# Single replacements in a minibinder against a thioredoxin family protein

The target is a thioredoxin family protein from Gammaproteobacteria: MLKIESAQALSDARNGASLILFGGEQCGVCHALKPKLQDMLSTEFPLVSGYYIDCHGRAAGTCAQERVFSLPVVQIWLEGKLFAEFSRVFSLGQVQAAIAHPYRLLFE

The starting design is a 73-residue minibinder: SELEELHKQIIKQNQENNEVYMKLMELMEKQEEDDDDDLEEEILKLQAELQKMMEQEYKLWQQYVEALEKEEQ

Modelled complex:
Amino acid sequence: MLKIESAQALSDARNGASLILFGGEQCGVCHALKPKLQDMLSTEFPLVSGYYIDCHGRAAGTCAQERVFSLPVVQIWLEGKLFAEFSRVFSLGQVQAAIAHPYRLLFE
Amino acid sequence: SELEELHKQIIKQNQENNEVYMKLMELMEKQEEDDDDDLEEEILKLQAELQKMMEQEYKLWQQYVEALEKEEQ
């Protein structure tokens, strides 16, 4: 996953097909989730770019301005629009299921 | 500063939430293997606790954004 460190980089990432993980350096759940999301994207959804934001670091202001008020949060952006968002309690399977159908329609 | 103090509190709250979350996920996995009434009761208790802890994390982030906006004035 490519690290996002500014509001401009976040805006640029949202223009394409992307998965954005809002996490934190001290977030144990985020650290467990991140490699699983990378593997899912590389094997099942290679045309979806993966990005990571560290809300416990210098990007905290960007996360707050986007009103990301829990960690982890996963956003799916397709065709420049927010397609799905997962927060609080969710699974890798729920994220995979949300991407699978629209991915086939857009890229297959 | 206010932002730094709030940010430290956010990090600590998130760490605490994650510990409860991981325990909850472990119990839910066990529940799928065995319909245990005592396990179901503990799961409901942890879900309620986690909801309150997540509400606290939300409030801290809300205070953070308010403090950030004040500094930009």
């Amino acid at each position: 996953m490519l690290k996002i460190e500014s509001a401009q980089a976040l805006s640029d990432a949202r223009n394409g097909a992307s998965l954005i993980l809002f996490g934190g350096e001290q977030c144990g759940v985020c650290h467990a989730l991140k490699p699983k999301l990378q593997d899912m994207l590389s094997t099942e959804f290679p045309l979806v770019s993966g990005y990571y934001i560290d809300c416990h670091g210098r990007a905290a202001g960007t996360c707050a301005q986007e009103r990301v008020f829990s960690l982890p949060v996963v956003q799916i952006w397709l065709e420049g629009k927010l397609f799905a968002e997962f927060s609080r309690v969710f699974s890798l399977g729920q994220v995979q299921a949300a991407i699978a159908h629209p991915y086939r329609l857009l890229f297959e | 500063s206010e932002l730094e103090e709030l940010h430290k509190q956010i990090i600590k709250q998130n760490q605490e939430n994650n510990e409860v979350y991981m325990k909850l996920m472990e119990l839910m996995e066990k529940q799928e293997e065995d319909d245990d009434d005592d396990l179901e009761e503990e799961i409901l208790k942890l879900q309620a606790e986690l909801q309150k802890m997540m509400e606290q994390e939300y409030k801290l982030w809300q205070q953070y954004v308010e403090a950030l906006e004040k500094e930009e004035q």

The site on the target combines helical residues (G28 to C30, A60, G61 and C63 to Q65) with loop residues (Q26, C27, C55 to G57, R67 to L71 and R88 to F90). Binder helix 1 runs past target H56, Q26 and V29, while helix 2 meets target R88, F69 to L71 and the helix bearing A60 and A64.

Every structure and every effect on binding described here is computed, not measured. Each variant makes one replacement in the parent, the best design up to that point, and is compared with it.

## 1. Y58M

Binder Y58, in helix 2, rests against target F69. The predicted effect of Y58M on affinity is detrimental, so the starting design remains the parent. M58 still reaches F69, and the contacts alone do not explain the loss. A flexible methionine may fit the phenyl ring less well than tyrosine does.

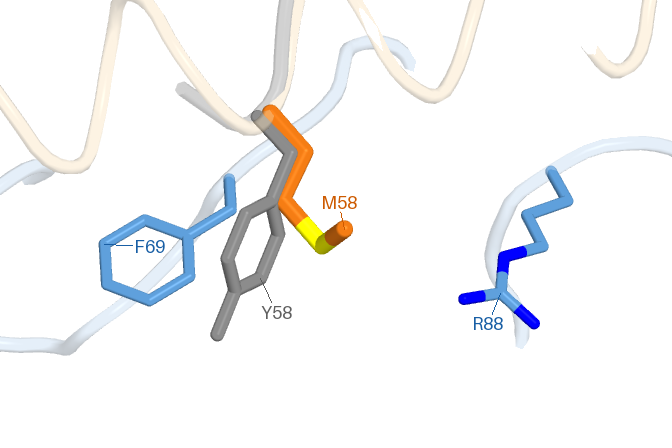
Close-up of Y58M with target F69 and R88, showing the old side chain in gray, the new one in orange and target residues in blue. Dashes in these pictures mark polar contacts in a single prediction; only those that persist from model to model count as bonds in the text.

## 2. E57K

Binder E57, in helix 2, touches target S70 and hydrogen bonds to the backbone of target L71. The binder with E57K is predicted to bind far less avidly than the parent and is dropped. It cannot be placed reliably on the target. A carboxylate can accept a hydrogen bond from a backbone NH and lysine cannot, so the charge reversal probably removes an anchor on this loop.

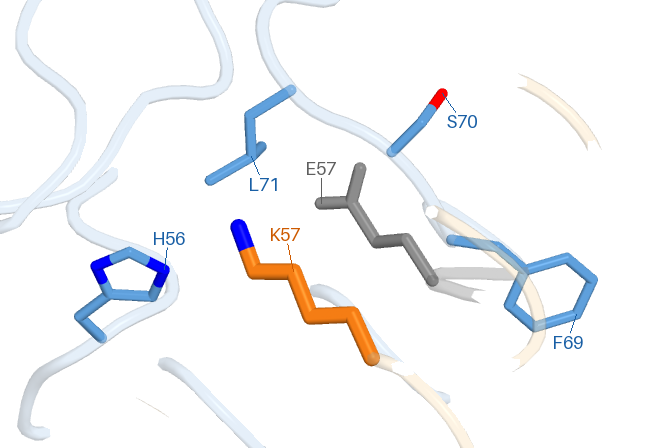
Close-up of E57K with target H56, F69, S70 and L71.

## 3. Y64A

Binder Y64, in helix 2, covers target A60 and A64. The computed effect of Y64A is that binding gets much weaker, and the parent stands. The modelled complex is too uncertain to show new contacts. The two target alanines offer a low, nonpolar surface, which a ring can span but a lone methyl group presumably cannot.

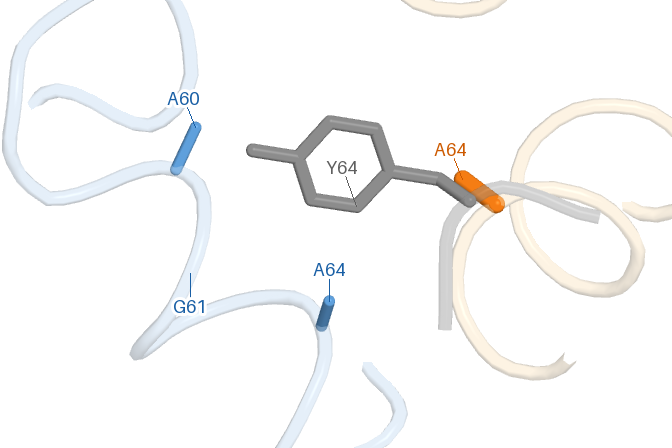
Close-up of binder Y64A with target A60, G61 and A64.

## 4. Y58K

The parent's Y58 lies against target F69. By prediction, Y58K makes little difference to binding, and it is not adopted. K58 keeps the F69 contact, plausibly through its methylene groups, and a salt bridge appears elsewhere, between binder E69 and target R67. That bridge may offset the loss of the ring, a compensation not seen with methionine.

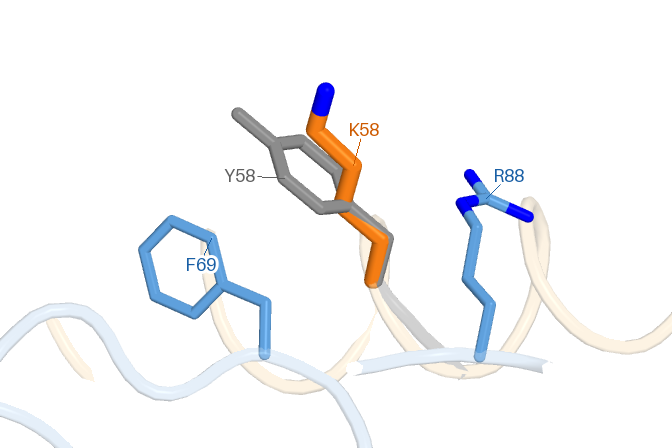
Close-up of Y58K with target F69 and R88.

## 5. Y64W

Binder Y64 sits over target A60 and A64. With Y64W, binding is expected to decrease sharply relative to the parent, which is retained. No dependable binding position emerges. Since alanine also fares badly, the position seems to need a particular size and shape, and the wider indole may not fit against the target helix.

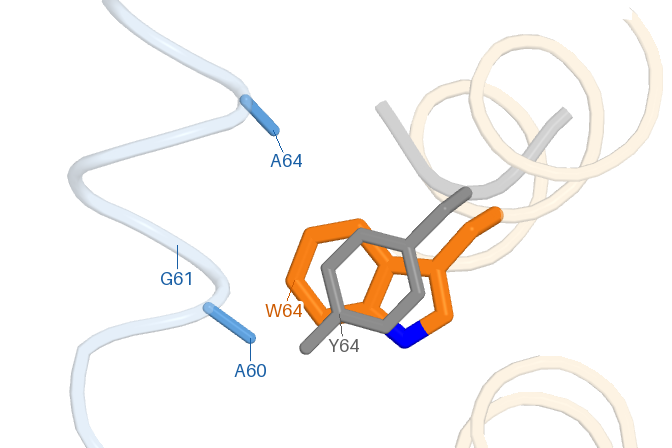
Close-up of binder Y64W with target A60, G61 and A64.

## 6. I11N

Binder I11, in helix 1, nestles against target Q26 and H56. The predicted effect of I11N on affinity is strongly detrimental, and the variant is set aside. Its placement on the target is uncertain. Although both target residues are polar, their side chains offer surfaces that a hydrocarbon can cover, and an amide here may lose water without finding hydrogen-bond partners.

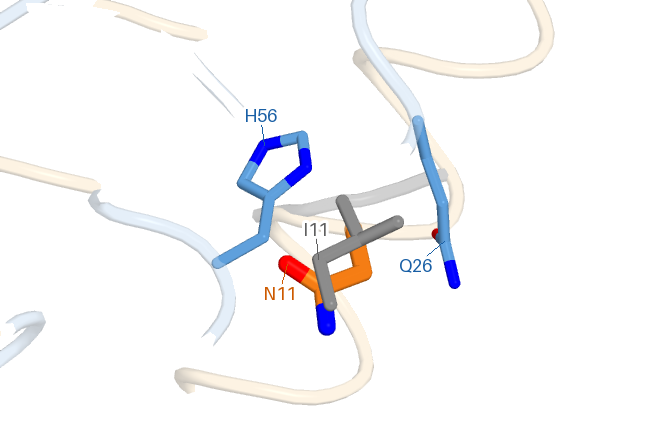
Close-up of I11N with target Q26 and H56.

## 7. Q47K

Binder Q47, in helix 2, has no lasting contact with the target. The binder with Q47K is predicted to bind more avidly and becomes the new parent. K47 makes no lasting contact either, though binder Q15, on the other helix, gains a hydrogen bond to target Q26. The local contacts do not explain the gain. One possibility is that lysine favorably offsets some of this acidic binder's charge.

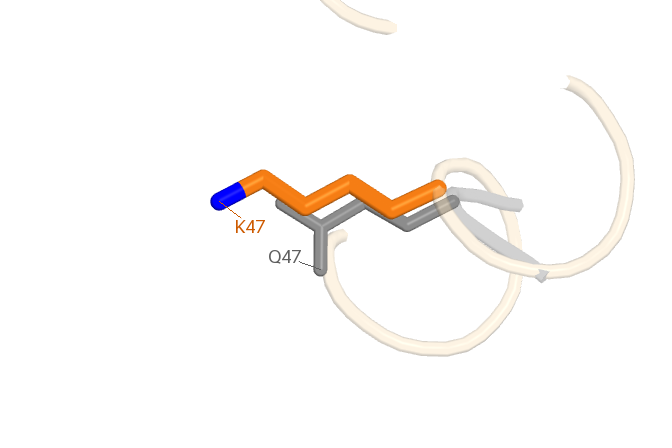
Close-up of Q47K, with no target residue near enough to draw.

## 8. I11S

In the parent, which now carries K47, I11 contacts target Q26 and H56. The modelled effect of I11S is that binding gets far weaker, so isoleucine stays. The variant has no trustworthy docked arrangement. Serine is small and polar, and like asparagine it probably fails to supply the nonpolar bulk that fills this space.

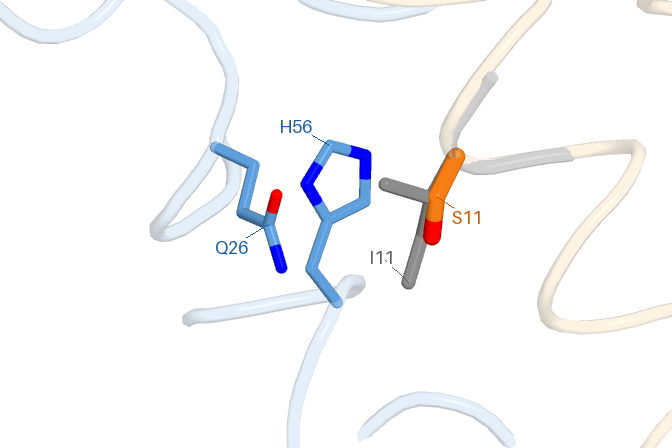
Close-up of I11S, laid onto the earlier design's pose, with target Q26 and H56.

## 9. I11W

Binder I11 occupies the space beside target Q26 and H56. I11W is predicted to impair binding severely and is not kept. Again the binder cannot be positioned with confidence. Tryptophan is largely nonpolar but much bigger than isoleucine, so the three replacements together suggest that this spot selects for both nonpolar character and moderate size.

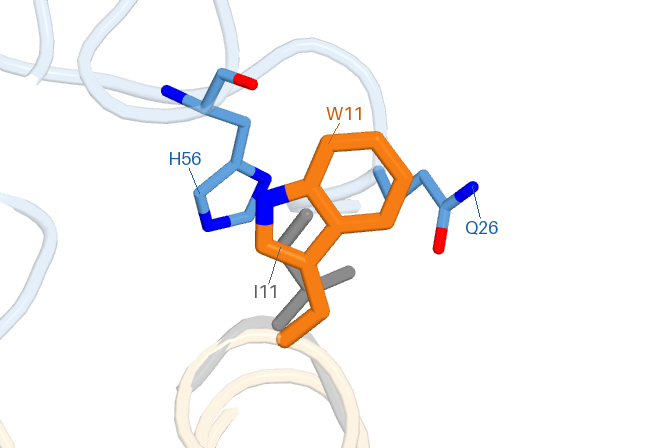
Close-up of I11W with target Q26 and H56.

## 10. M54F

Binder M54, in helix 2, leans on target R88. With M54F, binding is expected to increase, and the variant becomes the parent, carrying both K47 and F54. F54 keeps the R88 contact and also reaches target V89. Elsewhere, binder M22 regains a contact with target G28 that the starting design had. The gain plausibly comes from a broad, rigid ring that lies along the arginine and extends nonpolar contact to the valine.

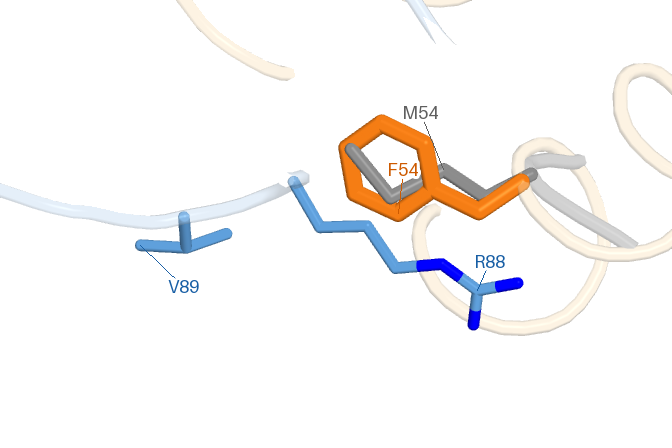
Close-up of M54F with target R88 and V89.

## 11. E29D

Binder E29, in helix 1, does not consistently touch the target. Essentially no effect on affinity is expected from E29D, and the parent is unchanged. D29 keeps the negative charge and also stays clear of the target. Two contacts disappear elsewhere, apparently at little cost: the hydrogen bond from binder H7 to the target H56 backbone, and the packing of binder Q15 against target Q26.

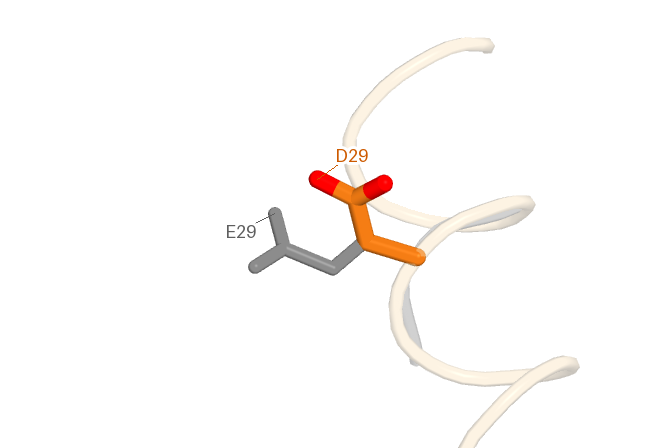
Close-up of binder E29D, with no target residue near enough to draw.

## 12. N18V

Binder N18, in helix 1, touches target V29 and hydrogen bonds to its backbone. The binder with N18V is predicted to bind far less avidly than the parent and is discarded. No reliable complex is obtained. Valine might seem a good match for another valine, but its side chain cannot form the backbone hydrogen bond, and its branching is less suited to a helix. Either could contribute.

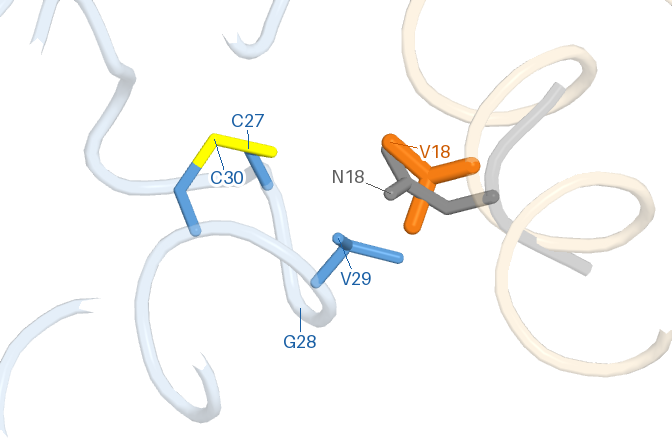
Close-up of N18V with target C27, G28, V29 and C30.

## 13. V65Y

Binder V65, in helix 2, contacts target A64 and F69. The computed effect of V65Y is that binding gets neither clearly stronger nor weaker, so valine is retained. Y65 preserves both contacts, extends to target Q65 and R67, and hydrogen bonds to R67. The wider reach brings no evident benefit, perhaps because exposed polar contacts largely substitute for interactions with water.

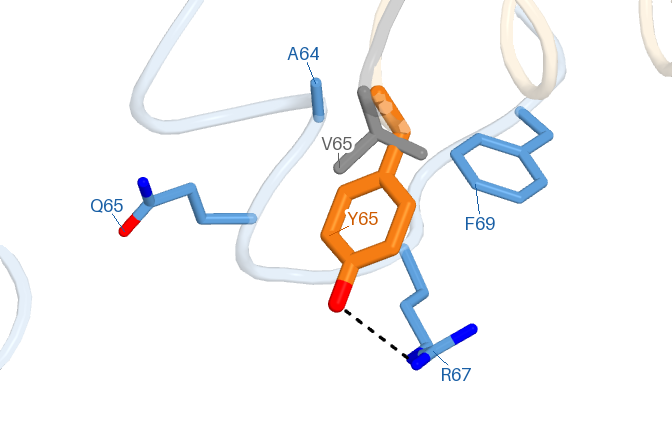
Close-up of binder V65Y with target A64, Q65, R67 and F69.

## 14. Q51D

Binder Q51, in helix 2, forms no persistent target contact. Q51D is predicted to leave binding about the same and is not carried forward. Target R88 is in the vicinity, but D51 forms no stable contact with it. The short aspartate probably does not reach far enough to make a salt bridge.

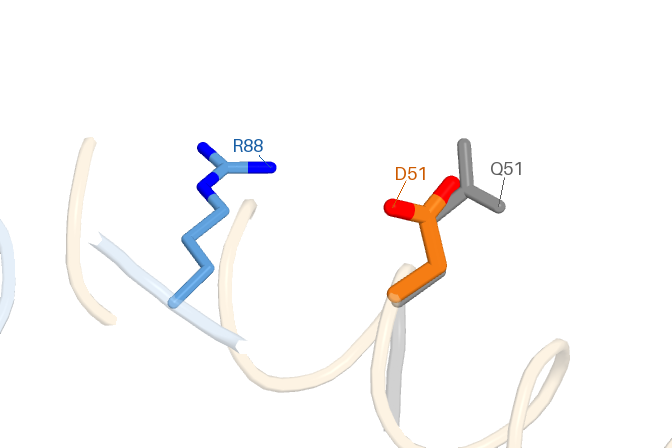
Close-up of Q51D with target R88.

## 15. M22I

Binder M22, in helix 1, lies over target G28 and V29. With M22I, binding is expected to stay level with the parent, which stands. The shorter I22 keeps the V29 contact and loses G28. This suggests that nonpolar contact with the valine is enough here and that reaching the glycine adds little.

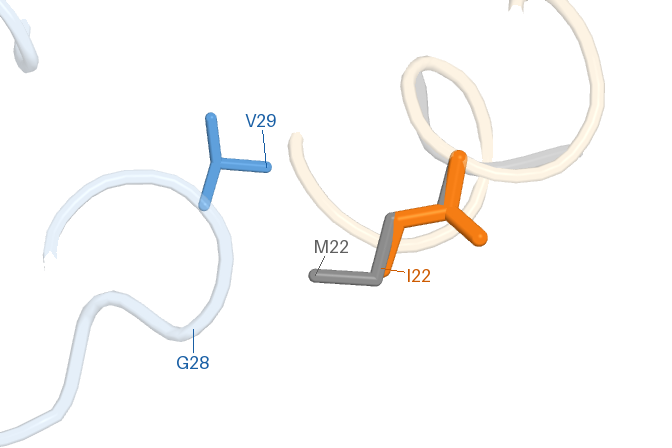
Close-up of M22I with target G28 and V29.

## 16. E26D

Binder E26, in helix 1, makes no regular contact with the target. No appreciable effect on affinity is predicted for E26D, and the glutamate stays. D26 likewise remains out of contact. As at binder position 29, shortening an acidic side chain outside the interface appears to matter little.

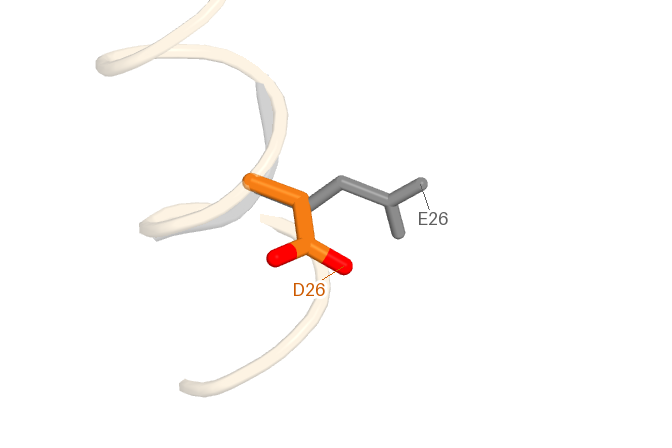
Close-up of binder E26D, with no target residue near enough to draw.

## 17. H7N

Binder H7, in helix 1, hydrogen bonds to the backbones of target C55 and H56 and sits against target H56 and A60. The binder with H7N is predicted to bind about as avidly as the parent and does not replace it. N7 retains only the hydrogen bond to the H56 backbone, and binder V65 loses touch with target F69. A smaller polar group may therefore suffice, with the histidine's other contacts contributing little.

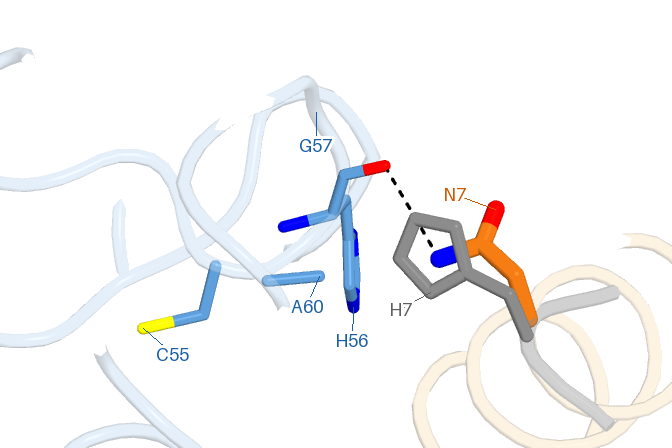
Close-up of H7N with target C55, H56, G57 and A60.

## 18. Q15P

Binder Q15, within helix 1, rests against target Q26. The modelled effect of Q15P is that binding gets much weaker, and the variant is rejected. Its position on the target is unresolved. The Q26 contact disappears harmlessly with E29D, so the likelier cause is the backbone. Proline lacks the NH that a helix needs and may distort the stretch carrying binder I11, N14 and N18.

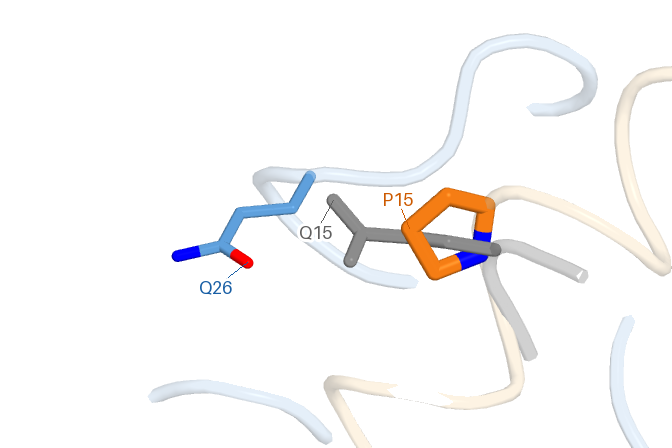
Close-up of Q15P with target Q26.

## 19. F54Y

Binder F54 contacts target R88 and V89. F54Y is predicted to make little difference to binding, so phenylalanine is kept. Y54 still lies against R88 and adds a hydrogen bond to its backbone, but no longer touches V89. Binder H7 also loses its hydrogen bond to the target H56 backbone. The polar gain may roughly balance these losses, leaving either ring acceptable.

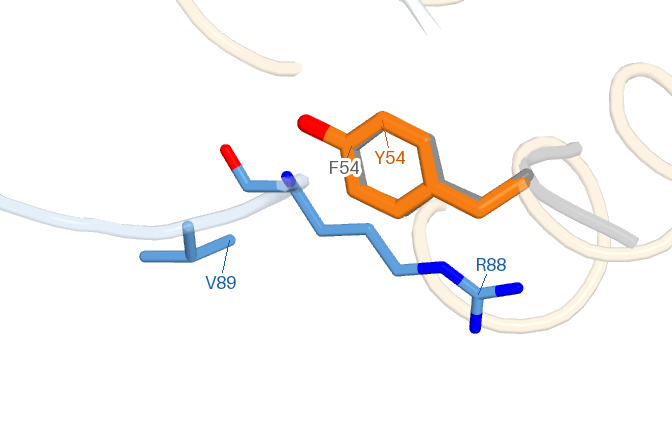
Close-up of F54Y with target R88 and V89.

## The resulting design

The best design overall carries Q47K and M54F: SELEELHKQIIKQNQENNEVYMKLMELMEKQEEDDDDDLEEEILKLKAELQKMFEQEYKLWQQYVEALEKEEQ

It is predicted to bind far more strongly than the starting design, and its interface is modelled with confidence. That interface includes a salt bridge between binder E55 and target R88 that the start lacks.

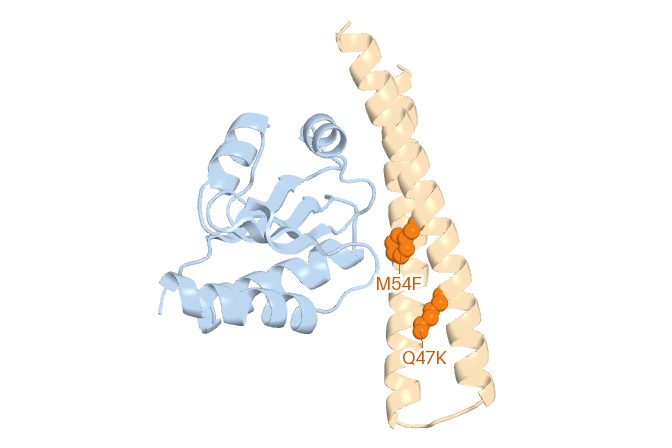
The whole final complex, with the target in pale blue, the binder in pale orange and the side chains that differ from the start as orange spheres.

## What the predictions favor at this site

On binder helix 1, the predictions favor a medium-sized nonpolar residue at position 11, against target Q26 and H56, and an asparagine at 18 that hydrogen bonds to the target V29 backbone. On helix 2, they favor glutamate at 57 for the target L71 backbone, tyrosine at 64 over target A60 and A64, and phenylalanine or tyrosine at 54 against target R88. Lysine is preferred to glutamine at 47, for reasons that remain unclear. Binder N14, Y21, W61, L68 and E72 also contact the target, but their importance is untested.

There is more latitude at binder position 7 (histidine or asparagine), 22 (methionine or isoleucine), 58 (tyrosine or lysine) and 65 (valine or tyrosine), and aspartate is tolerated at 26, 29 and 51. The predictions argue against polar or oversized residues at 11, proline at 15, valine at 18, a positive charge at 57, methionine at 58, and alanine or tryptophan at 64. Added contacts do not by themselves bring stronger predicted binding, and the fit and hydrogen bonding of a few side chains appear to count for more.